# Stepwise edits to a minibinder against shikimate kinase

The starting design is an 82-residue minibinder that meets a bacterial shikimate kinase with three helices, connecting loops and a short strand. Structures and outcomes alike are model predictions, so experiments could show something different.

Target sequence: MEEIEFMNITLIGMPGAGKTTLGKKIARKLGFKFIDLDKKIEKKFKLRLSKIVDKLGEKKFLKEEEKAVLKLKRINNCVLAPGGSIVYSVKAMNLLKRISLVIFLRSSFAKIRRRVGDPVKRGVIGIKSKSLKKIYEERLPLYKKYADYILEI

Starting design: MKLTKKEREKLHKKYTKKFLKAYSKLKKAKKKGKRKKLYDELFDALDKAPDPKSDEGLKAALAEDPGETVKFYPNPKSSLFQ

Folding the sequences together gives this model.
Amino acid sequence: MEEIEFMNITLIGMPGAGKTTLGKKIARKLGFKFIDLDKKIEKKFKLRLSKIVDKLGEKKFLKEEEKAVLKLKRINNCVLAPGGSIVYSVKAMNLLKRISLVIFLRSSFAKIRRRVGDPVKRGVIGIKSKSLKKIYEERLPLYKKYADYILEI
Amino acid sequence: MKLTKKEREKLHKKYTKKFLKAYSKLKKAKKKGKRKKLYDELFDALDKAPDPKSDEGLKAALAEDPGETVKFYPNPKSSLFQ
């Protein structure tokens, strides 16, 4: 009764929360593979994330994020780090909840602002119409909604 | 705590196995109290497992400044804990 279906971890949180750094460390501790979904999307388009967002527009980019997650139905022993906007997709989040333990990396807005630097250059979804603080506040209840576990710094 | 390479690998395997067992049991547990216990075991094992390539702990890797606290806790609204 020990091993049944899947053993994956998904890290969600704002850009700048430390998903990549923490995700790589967790993966090493467990002998899991680390999957950075933003980098998979960048490889697909051969562009930096912000340029992909500029090219596709926000709506189509969110669909690309959703597609990238939906391809992950059969993975096992992975730590997943999707982009910070993945929580806008109900379909993607339902899959991630089914196949993984979802961990919210929670940091204060002050830390997020400092670590993100230029949110336009980083490709933060919504930044063209909302402040980073507004995006942070909007996403916080979504991260809390989907998380199984909270890592607070 | 200074470990030899062989000791670090042994502890890594030990705590990785404990983590995977707790994770598997957590997905099956029906009672709130049992899930909390398994959750505590899961993250204790994750914290204690040494990185095979570094002695740096998980909490130390996340803390930027002196006095910062890194906390791991269940989300009480998660279906895992309802």
């Amino acid at each position: 009764m020990e091993e049944i279906e899947f053993m994956n971890i998904t890290l969600i949180g704002m850009p700048g929360a430390g998903k990549t750094t923490l995700g790589k460390k967790i993966a090493r501790k467990l002998g899991f593979k680390f999957i950075d979904l933003d980098k998979k999307i960048e490889k697909k388009f051969k562009l930096r994330l912000s340029k992909i967002v500029d090219k596709l527009g926000e709506k189509k980019f969110l669909k690309e994020e959703e597609k990238a997650v939906l391809k992950l139905k059969r993975i096992n022993n992975c730590v997943l780090a999707p982009g910070g906007s993945i929580v806008y997709s109900v379909k993607a989040m339902n899959l991630l909840k089914r196949i993984s333990l979802v961990i919210f990396l929670r940091s204060s807005f002050a830390k997020i602002r400092r670590r993100v630097g230029d949110p336009v250059k980083r490709g933060v979804i919504g930044i063209k119409s909302k402040s980073l603080k507004k995006i942070y506040e909007e996403r916080l209840p979504l991260y809390k909604k989907y998380a199984d576990y909270i890592l607070e710094i | 705590m200074k470990l030899t390479k062989k000791e670090r690998e042994k502890l890594h395997k030990k705590y990785t196995k404990k983590f995977l067992k707790a994770y598997s049991k957590l997905k099956k547990a029906k009672k709130k109290g049992k899930r909390k216990k398994l959750y505590d075991e899961l993250f204790d094992a994750l914290d204690k497992a040494p990185d095979p390539k570094s002695d740096e702990g998980l909490k130390a890797a996340l803390a930027e400044d002196p006095g910062e606290t890194v906390k791991f806790y269940p989300n009480p609204k998660s279906s895992l804990f309802q």

The binder's first two helices lie against a hydrophobic surface that includes target Met7, Ile9, Leu30, Leu101 and Tyr149, while its third rests on target Leu22 and Lys25. Acidic binder loops face target Arg28, Lys111, Arg114 and Arg115, and the binder's strand pairs with the backbone of target Ile150 and Glu152.

Each candidate is made from, and compared with, the working design, meaning the best one up to that point. Edits always name binder residues.

## 1. Lys32Pro

Lys32, in the second helix, has no persistent contact with the target. In the model, Lys32Pro leaves the binder no more or less sticky toward the target, and the edit is not kept.

Pro32 also stays clear of the interface. Elsewhere, binder Thr16 loses its contacts with target Lys29 and Leu30, while binder His12 gains one with Leu30. Proline often disrupts helices, but this position appears to tolerate it.

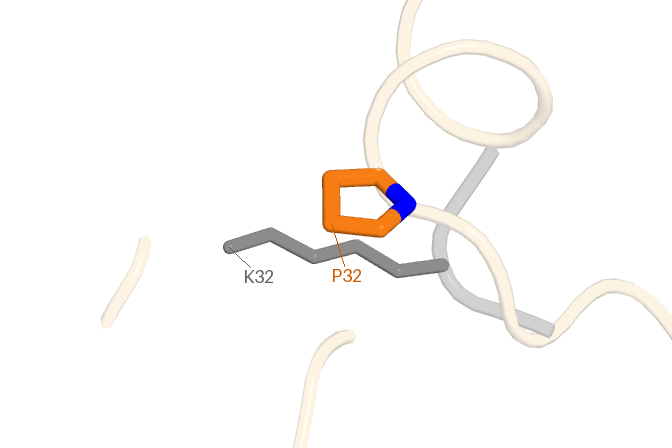
Close-up of Lys32Pro, with the old side chain gray and the new one orange; target residues, blue in these close-ups, are too distant to be drawn here. Here and below, any dashes link polar atoms that lie close in one sampled model; the text follows the consensus of the predictions, so the two can differ.

## 2. Phe43His

Phe43 projects from the second helix onto target Leu101, Ile103 and Tyr149. Computationally, the candidate carrying Phe43His binds unfavorably compared with the working design, so Phe43 stays.

The model cannot place this candidate reliably, leaving its contacts unknown. Histidine is smaller and more polar than phenylalanine, and probably suits this hydrophobic patch poorly.

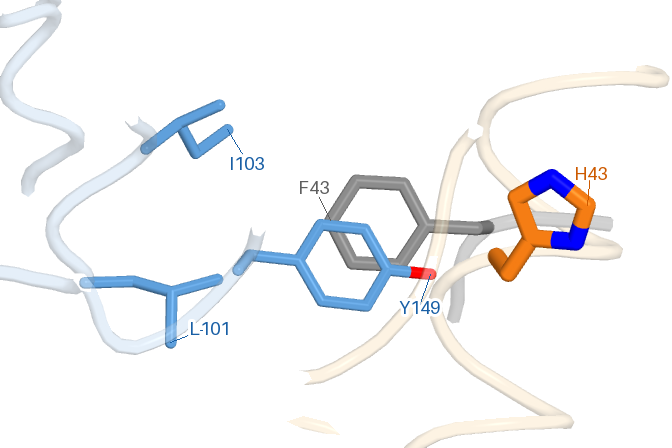
Close-up of Phe43His with target Leu101, Ile103 and Tyr149.

## 3. Leu42Met

Leu42, also in the second helix, only grazes target Leu101. Per the model, binding moves upward after Leu42Met, and this candidate becomes the working design.

Met42 makes the same marginal contact. Binder Tyr23 now reaches target Glu5, while binder Leu20 loses target Phe32. The flexible methionine may let the helices settle differently, but the contacts do not explain the gain.

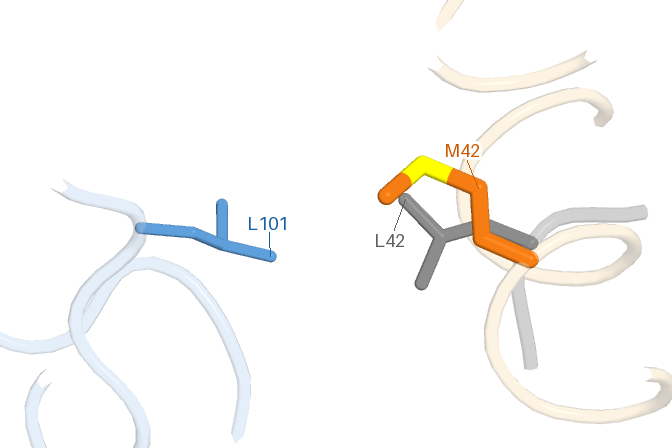
Close-up of Leu42Met with target Leu101.

## 4. Tyr73Leu

Tyr73, in the binder's strand, pairs backbone to backbone with target Ile150, leans on that residue and hydrogen-bonds to target Glu152. Tyr73Leu is predicted to make the binder neither tighter nor looser, and Tyr73 is retained.

Leu73 preserves the backbone pairing and touches Glu152 without hydrogen-bonding to it. Binder Tyr39 and Phe72 gain hydrogen bonds to target Asp148 and Tyr149, respectively, while some other contacts lapse. Strand pairing uses main-chain atoms, which may be why a different side chain is tolerated.

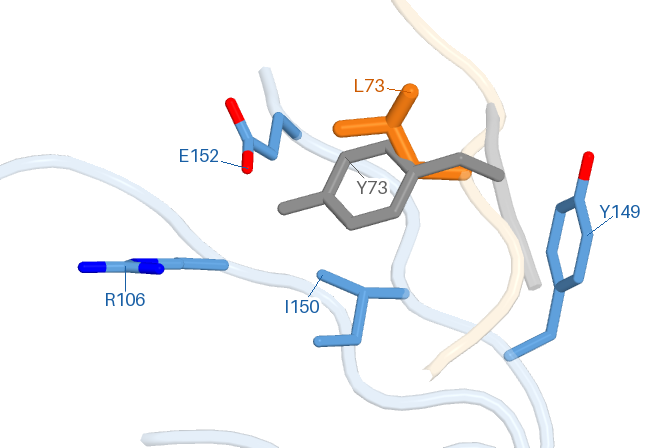
Close-up of Tyr73Leu with target Arg106, Tyr149, Ile150 and Glu152.

## 5. His12Gln

His12, in the first helix, rests against target Lys29 and hydrogen-bonds to its backbone. In the model, His12Gln renders the binder stickier toward the target, and the edit is carried forward.

Gln12 keeps both interactions and adds a hydrogen bond to the backbone of target Arg28. Binder Tyr39 also bonds to the backbone of target Asp148, while binder Tyr23 loses target Glu5. A flexible amide plausibly suits the carbonyls exposed at the end of the target helix. His12 reaches both backbone groups in the starting design, however, so the advantage may lie in better geometry.

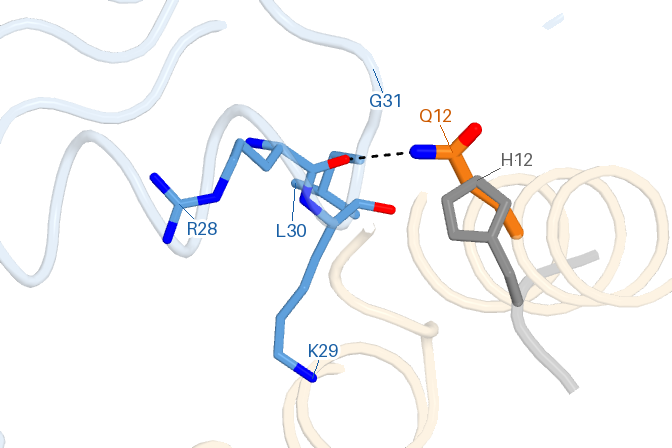
Close-up of His12Gln with target Arg28, Lys29, Leu30 and Gly31.

## 6. Leu62Ile

Leu62, in the third helix, contacts target Leu22 and Ile153. The candidate carrying Leu62Ile is computed to bind comparably to the working design, which remains unchanged.

Ile62 holds both partners and adds target Leu151, while binder Pro52 loses target Arg28. The two side chains share size and hydrophobic character, and this patch seems to accept either shape.

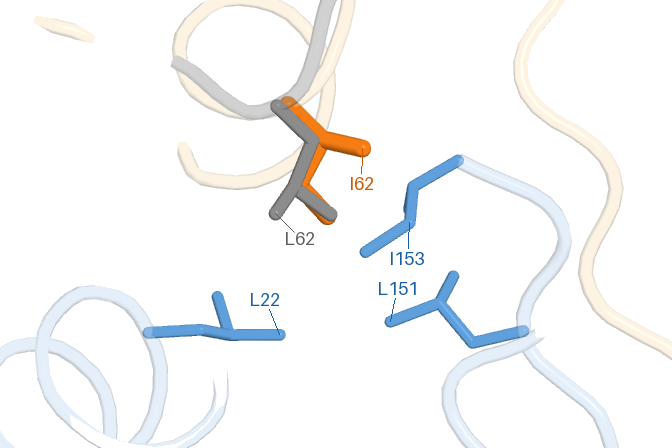
Close-up of Leu62Ile with target Leu22, Leu151 and Ile153.

## 7. Ala49Val

Ala49, in the loop after the second helix, touches target Lys29 and hydrogen-bonds to it through the binder's backbone. Predicted binding moves downward after Ala49Val, and the edit is dropped.

Val49 retains both interactions, but binder Asp51 no longer lies against target Arg28. The branched side chain may strain or crowd the loop, although so small a change in contacts leaves the cause uncertain.

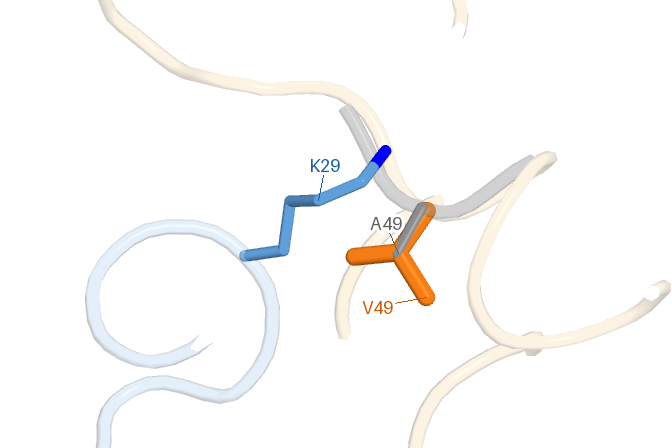
Close-up of Ala49Val with target Lys29.

## 8. Phe43Tyr and Asp51Glu

In the working design, Phe43 contacts target Ile103 and Tyr149. Asp51, in a loop, forms salt bridges with target Lys25 and Arg28 and lies against Arg28 and Lys29. Together, Phe43Tyr and Asp51Glu are expected to make a much looser binder, and neither is kept.

Tyr43 has no lasting contact with the target, whereas Glu51 preserves both salt bridges. Binder Phe72 gains target Ile103, and binder Tyr39 loses its bond to target Asp148. A hydroxyl poorly accommodated in the hydrophobic patch would fit the earlier histidine result, but neither edit is tested alone, so the loss cannot be assigned.

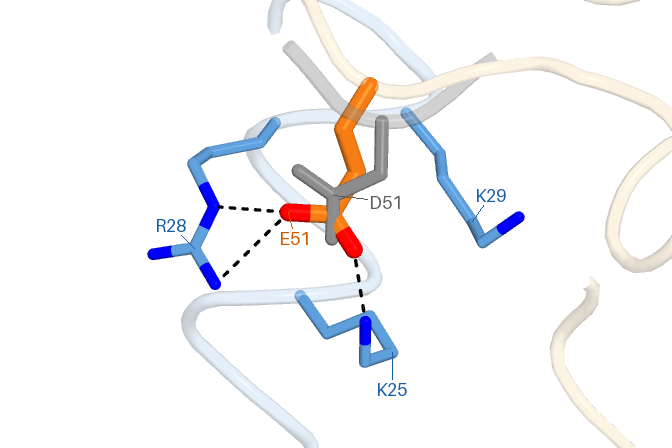
Close-up of Asp51Glu with target Lys25, Arg28 and Lys29.

## 9. Phe19Gln

Phe19, in the first helix, sits against target Met7, Ile9 and Leu30. In the model, Phe19Gln renders the binder far less sticky toward the target, and the working design stands.

No dependable bound arrangement emerges. Glutamine removes a broad nonpolar ring and offers an amide to side chains that cannot hydrogen-bond well with it, which likely undermines this part of the interface.

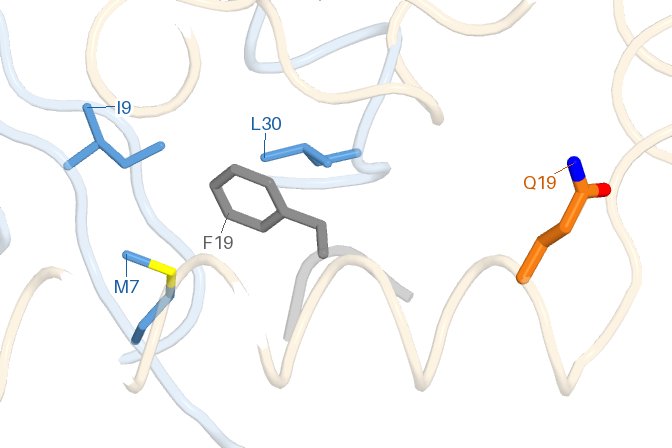
Close-up of Phe19Gln, laid onto the earlier design's pose, with target Met7, Ile9 and Leu30.

## 10. Phe19His

The same Phe19, facing target Met7, Ile9 and Leu30, is now replaced by another ring. Computationally, the candidate carrying Phe19His binds less favorably than the working design and is set aside.

His19 still touches Met7 and Leu30 but loses Ile9. Binder Gln12 gives up its bond to the backbone of target Lys29, while binder Lys17 gains a salt bridge with target Glu2. The predicted penalty is milder than with glutamine, suggesting that a flat ring recovers some packing, though the site prefers a larger, nonpolar one.

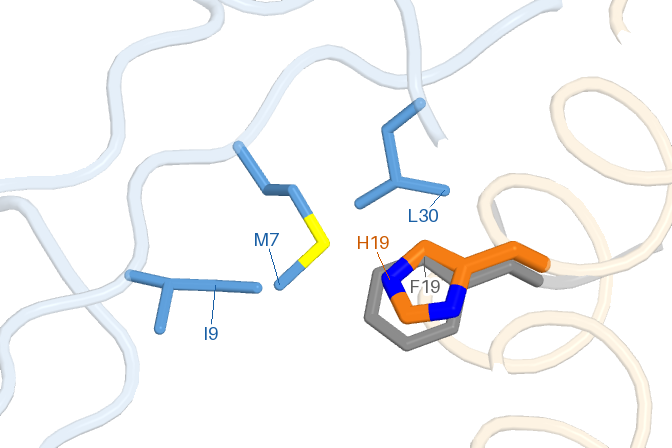
Close-up of Phe19His with target Met7, Ile9 and Leu30.

## 11. Ser24Lys

Ser24, in the first helix, just brushes target Glu5. Per the model, binding moves neither up nor down after Ser24Lys, so the serine stays.

Lys24 lies against Glu5 but forms no salt bridge, despite the opposite charges. This peripheral contact is probably too exposed to water to contribute much.

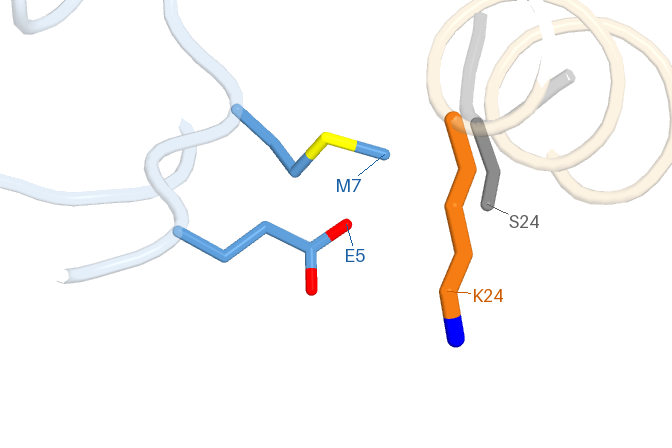
Close-up of Ser24Lys with target Glu5 and Met7.

## 12. Leu46Glu

Leu46, in the second helix, nestles against target Ile26, Lys29 and Leu30, and its backbone hydrogen-bonds to Lys29. Leu46Glu is predicted to make a far looser binder and is not adopted.

The model finds no trustworthy placement for this candidate. Although Lys29 offers a positive charge nearby, the leucine appears to occupy a nonpolar groove, where stripping water from a carboxylate would be costly.

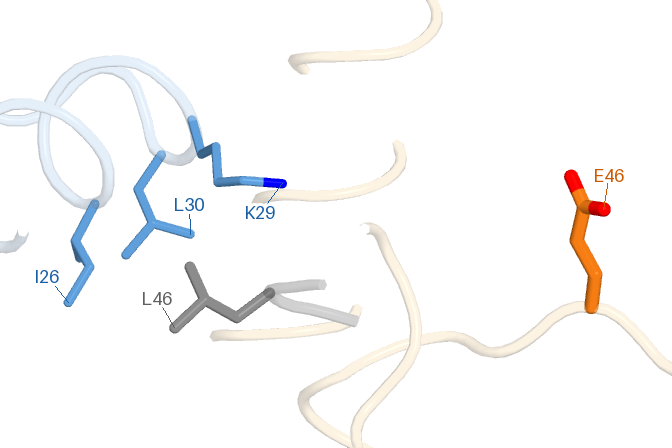
Close-up of Leu46Glu, laid onto the earlier design's pose, with target Ile26, Lys29 and Leu30.

## 13. Glu64Asn

Glu64, in the loop after the third helix, forms a salt bridge with target Arg115. In the model, Glu64Asn leaves the binder about as sticky as before, and the edit is not taken up.

The neutral Asn64 loses the salt bridge and only skims Arg115. That ion pair seems to contribute little, perhaps because water competes for both partners.

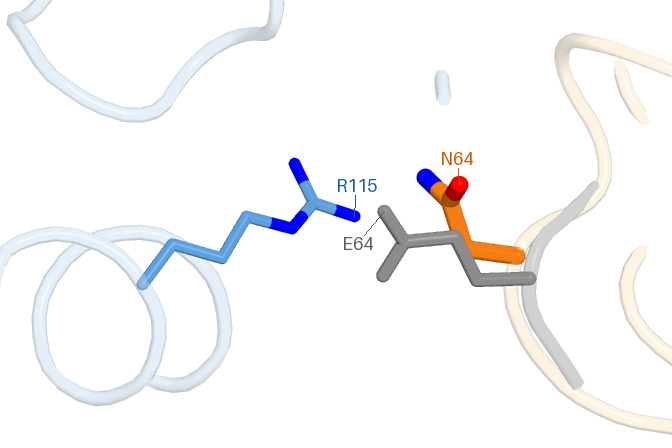
Close-up of Glu64Asn with target Arg115.

## 14. Lys53Glu and Phe72Met

Lys53, in a loop, lies against target Arg28, bringing like charges together. Phe72, in the strand, contacts target Tyr149 and Leu151. The candidate carrying Lys53Glu and Phe72Met is computed to bind favorably compared with the working design, and both edits are carried forward.

Glu53 stays against Arg28 and now forms a salt bridge with it, while Met72 keeps the phenylalanine's partners. Turning repulsion into attraction is a plausible explanation, but the edits arrive together and neither can be credited alone.

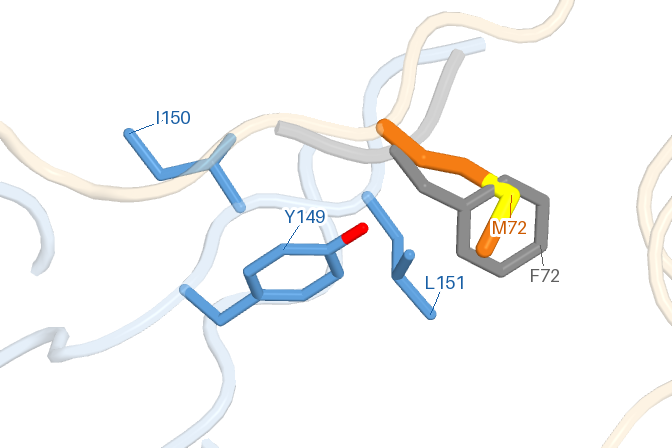
Close-up of Phe72Met with target Tyr149, Ile150 and Leu151.

## 15. Tyr23Trp

Tyr23, in the first helix, contacts target Met7 in the working design. Predicted binding moves upward after Tyr23Trp, and this candidate becomes the working design.

Trp23 retains Met7, extends to target Leu101 and hydrogen-bonds to the backbone of target Phe6, while binder Val70 loses target Ile153. The indole likely suits this site because it covers more hydrophobic surface while presenting an NH to the target backbone.

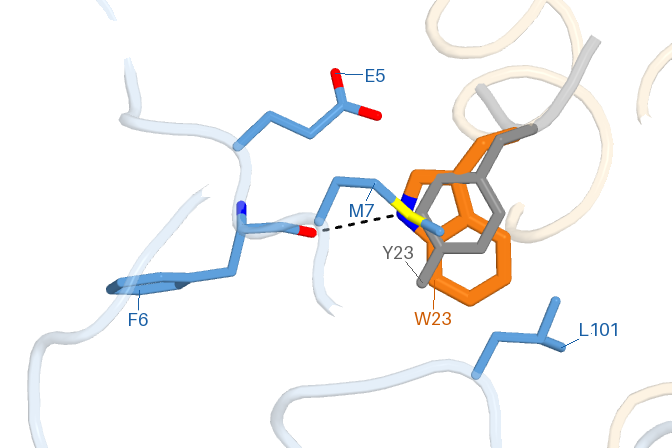
Close-up of Tyr23Trp with target Glu5, Phe6, Met7 and Leu101.

## 16. Glu64Asp

Glu64 still forms its salt bridge from the loop to target Arg115. Glu64Asp is expected to make the binder neither tighter nor looser, and Glu64 remains.

Asp64 touches target Lys111 and forms salt bridges with Lys111, Arg114 and Arg115. As with asparagine, changing the ion pairing has little predicted effect, consistent with flexible, solvent-exposed partners.

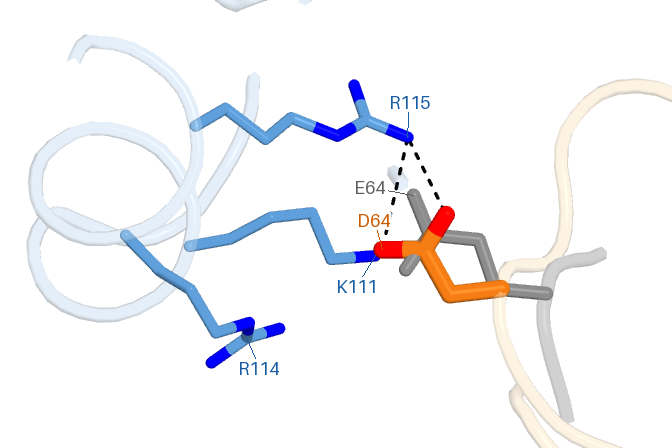
Close-up of Glu64Asp with target Lys111, Arg114 and Arg115.

## The final design and what the target favors

The best design overall is candidate 15, carrying His12Gln, Tyr23Trp, Leu42Met, Lys53Glu and Phe72Met. It is predicted to bind far better than the starting design, and its interface is modelled with confidence.

Final design: MKLTKKEREKLQKKYTKKFLKAWSKLKKAKKKGKRKKLYDEMFDALDKAPDPESDEGLKAALAEDPGETVKMYPNPKSSLFQ

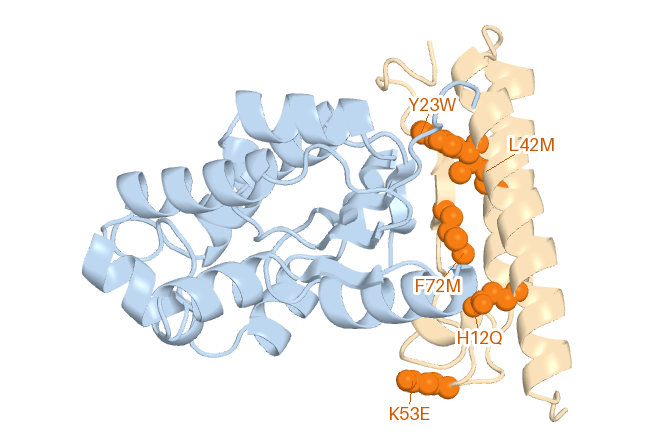
The whole final complex, with the target pale blue, the binder pale orange and side chains that differ from the start as orange spheres.

The predictions favor nonpolar side chains at the center of the interface: binder Phe19 against target Met7, Ile9 and Leu30, binder Phe43 against target Tyr149, and binder Leu46 against target Ile26, Lys29 and Leu30. Tryptophan at binder position 23 extends this surface and adds a hydrogen bond. Methionine is preferred to leucine at position 42, for reasons that remain unclear.

Around this center, the predictions favor glutamine at binder position 12 for the backbone of target Arg28 and Lys29, and a small residue at position 49. The best design also sets acidic Asp51 and Glu53 against target Arg28, and Met72 against target Tyr149 and Leu151, though their separate contributions are unresolved. Its strand remains paired with target Ile150 and Glu152.

Binder positions 24, 32, 62, 64 and 73 tolerate the replacements tried, and extra contacts there bring no predicted gain. The changes to avoid are polar or charged side chains at positions 19, 43 and 46, and added bulk at position 49.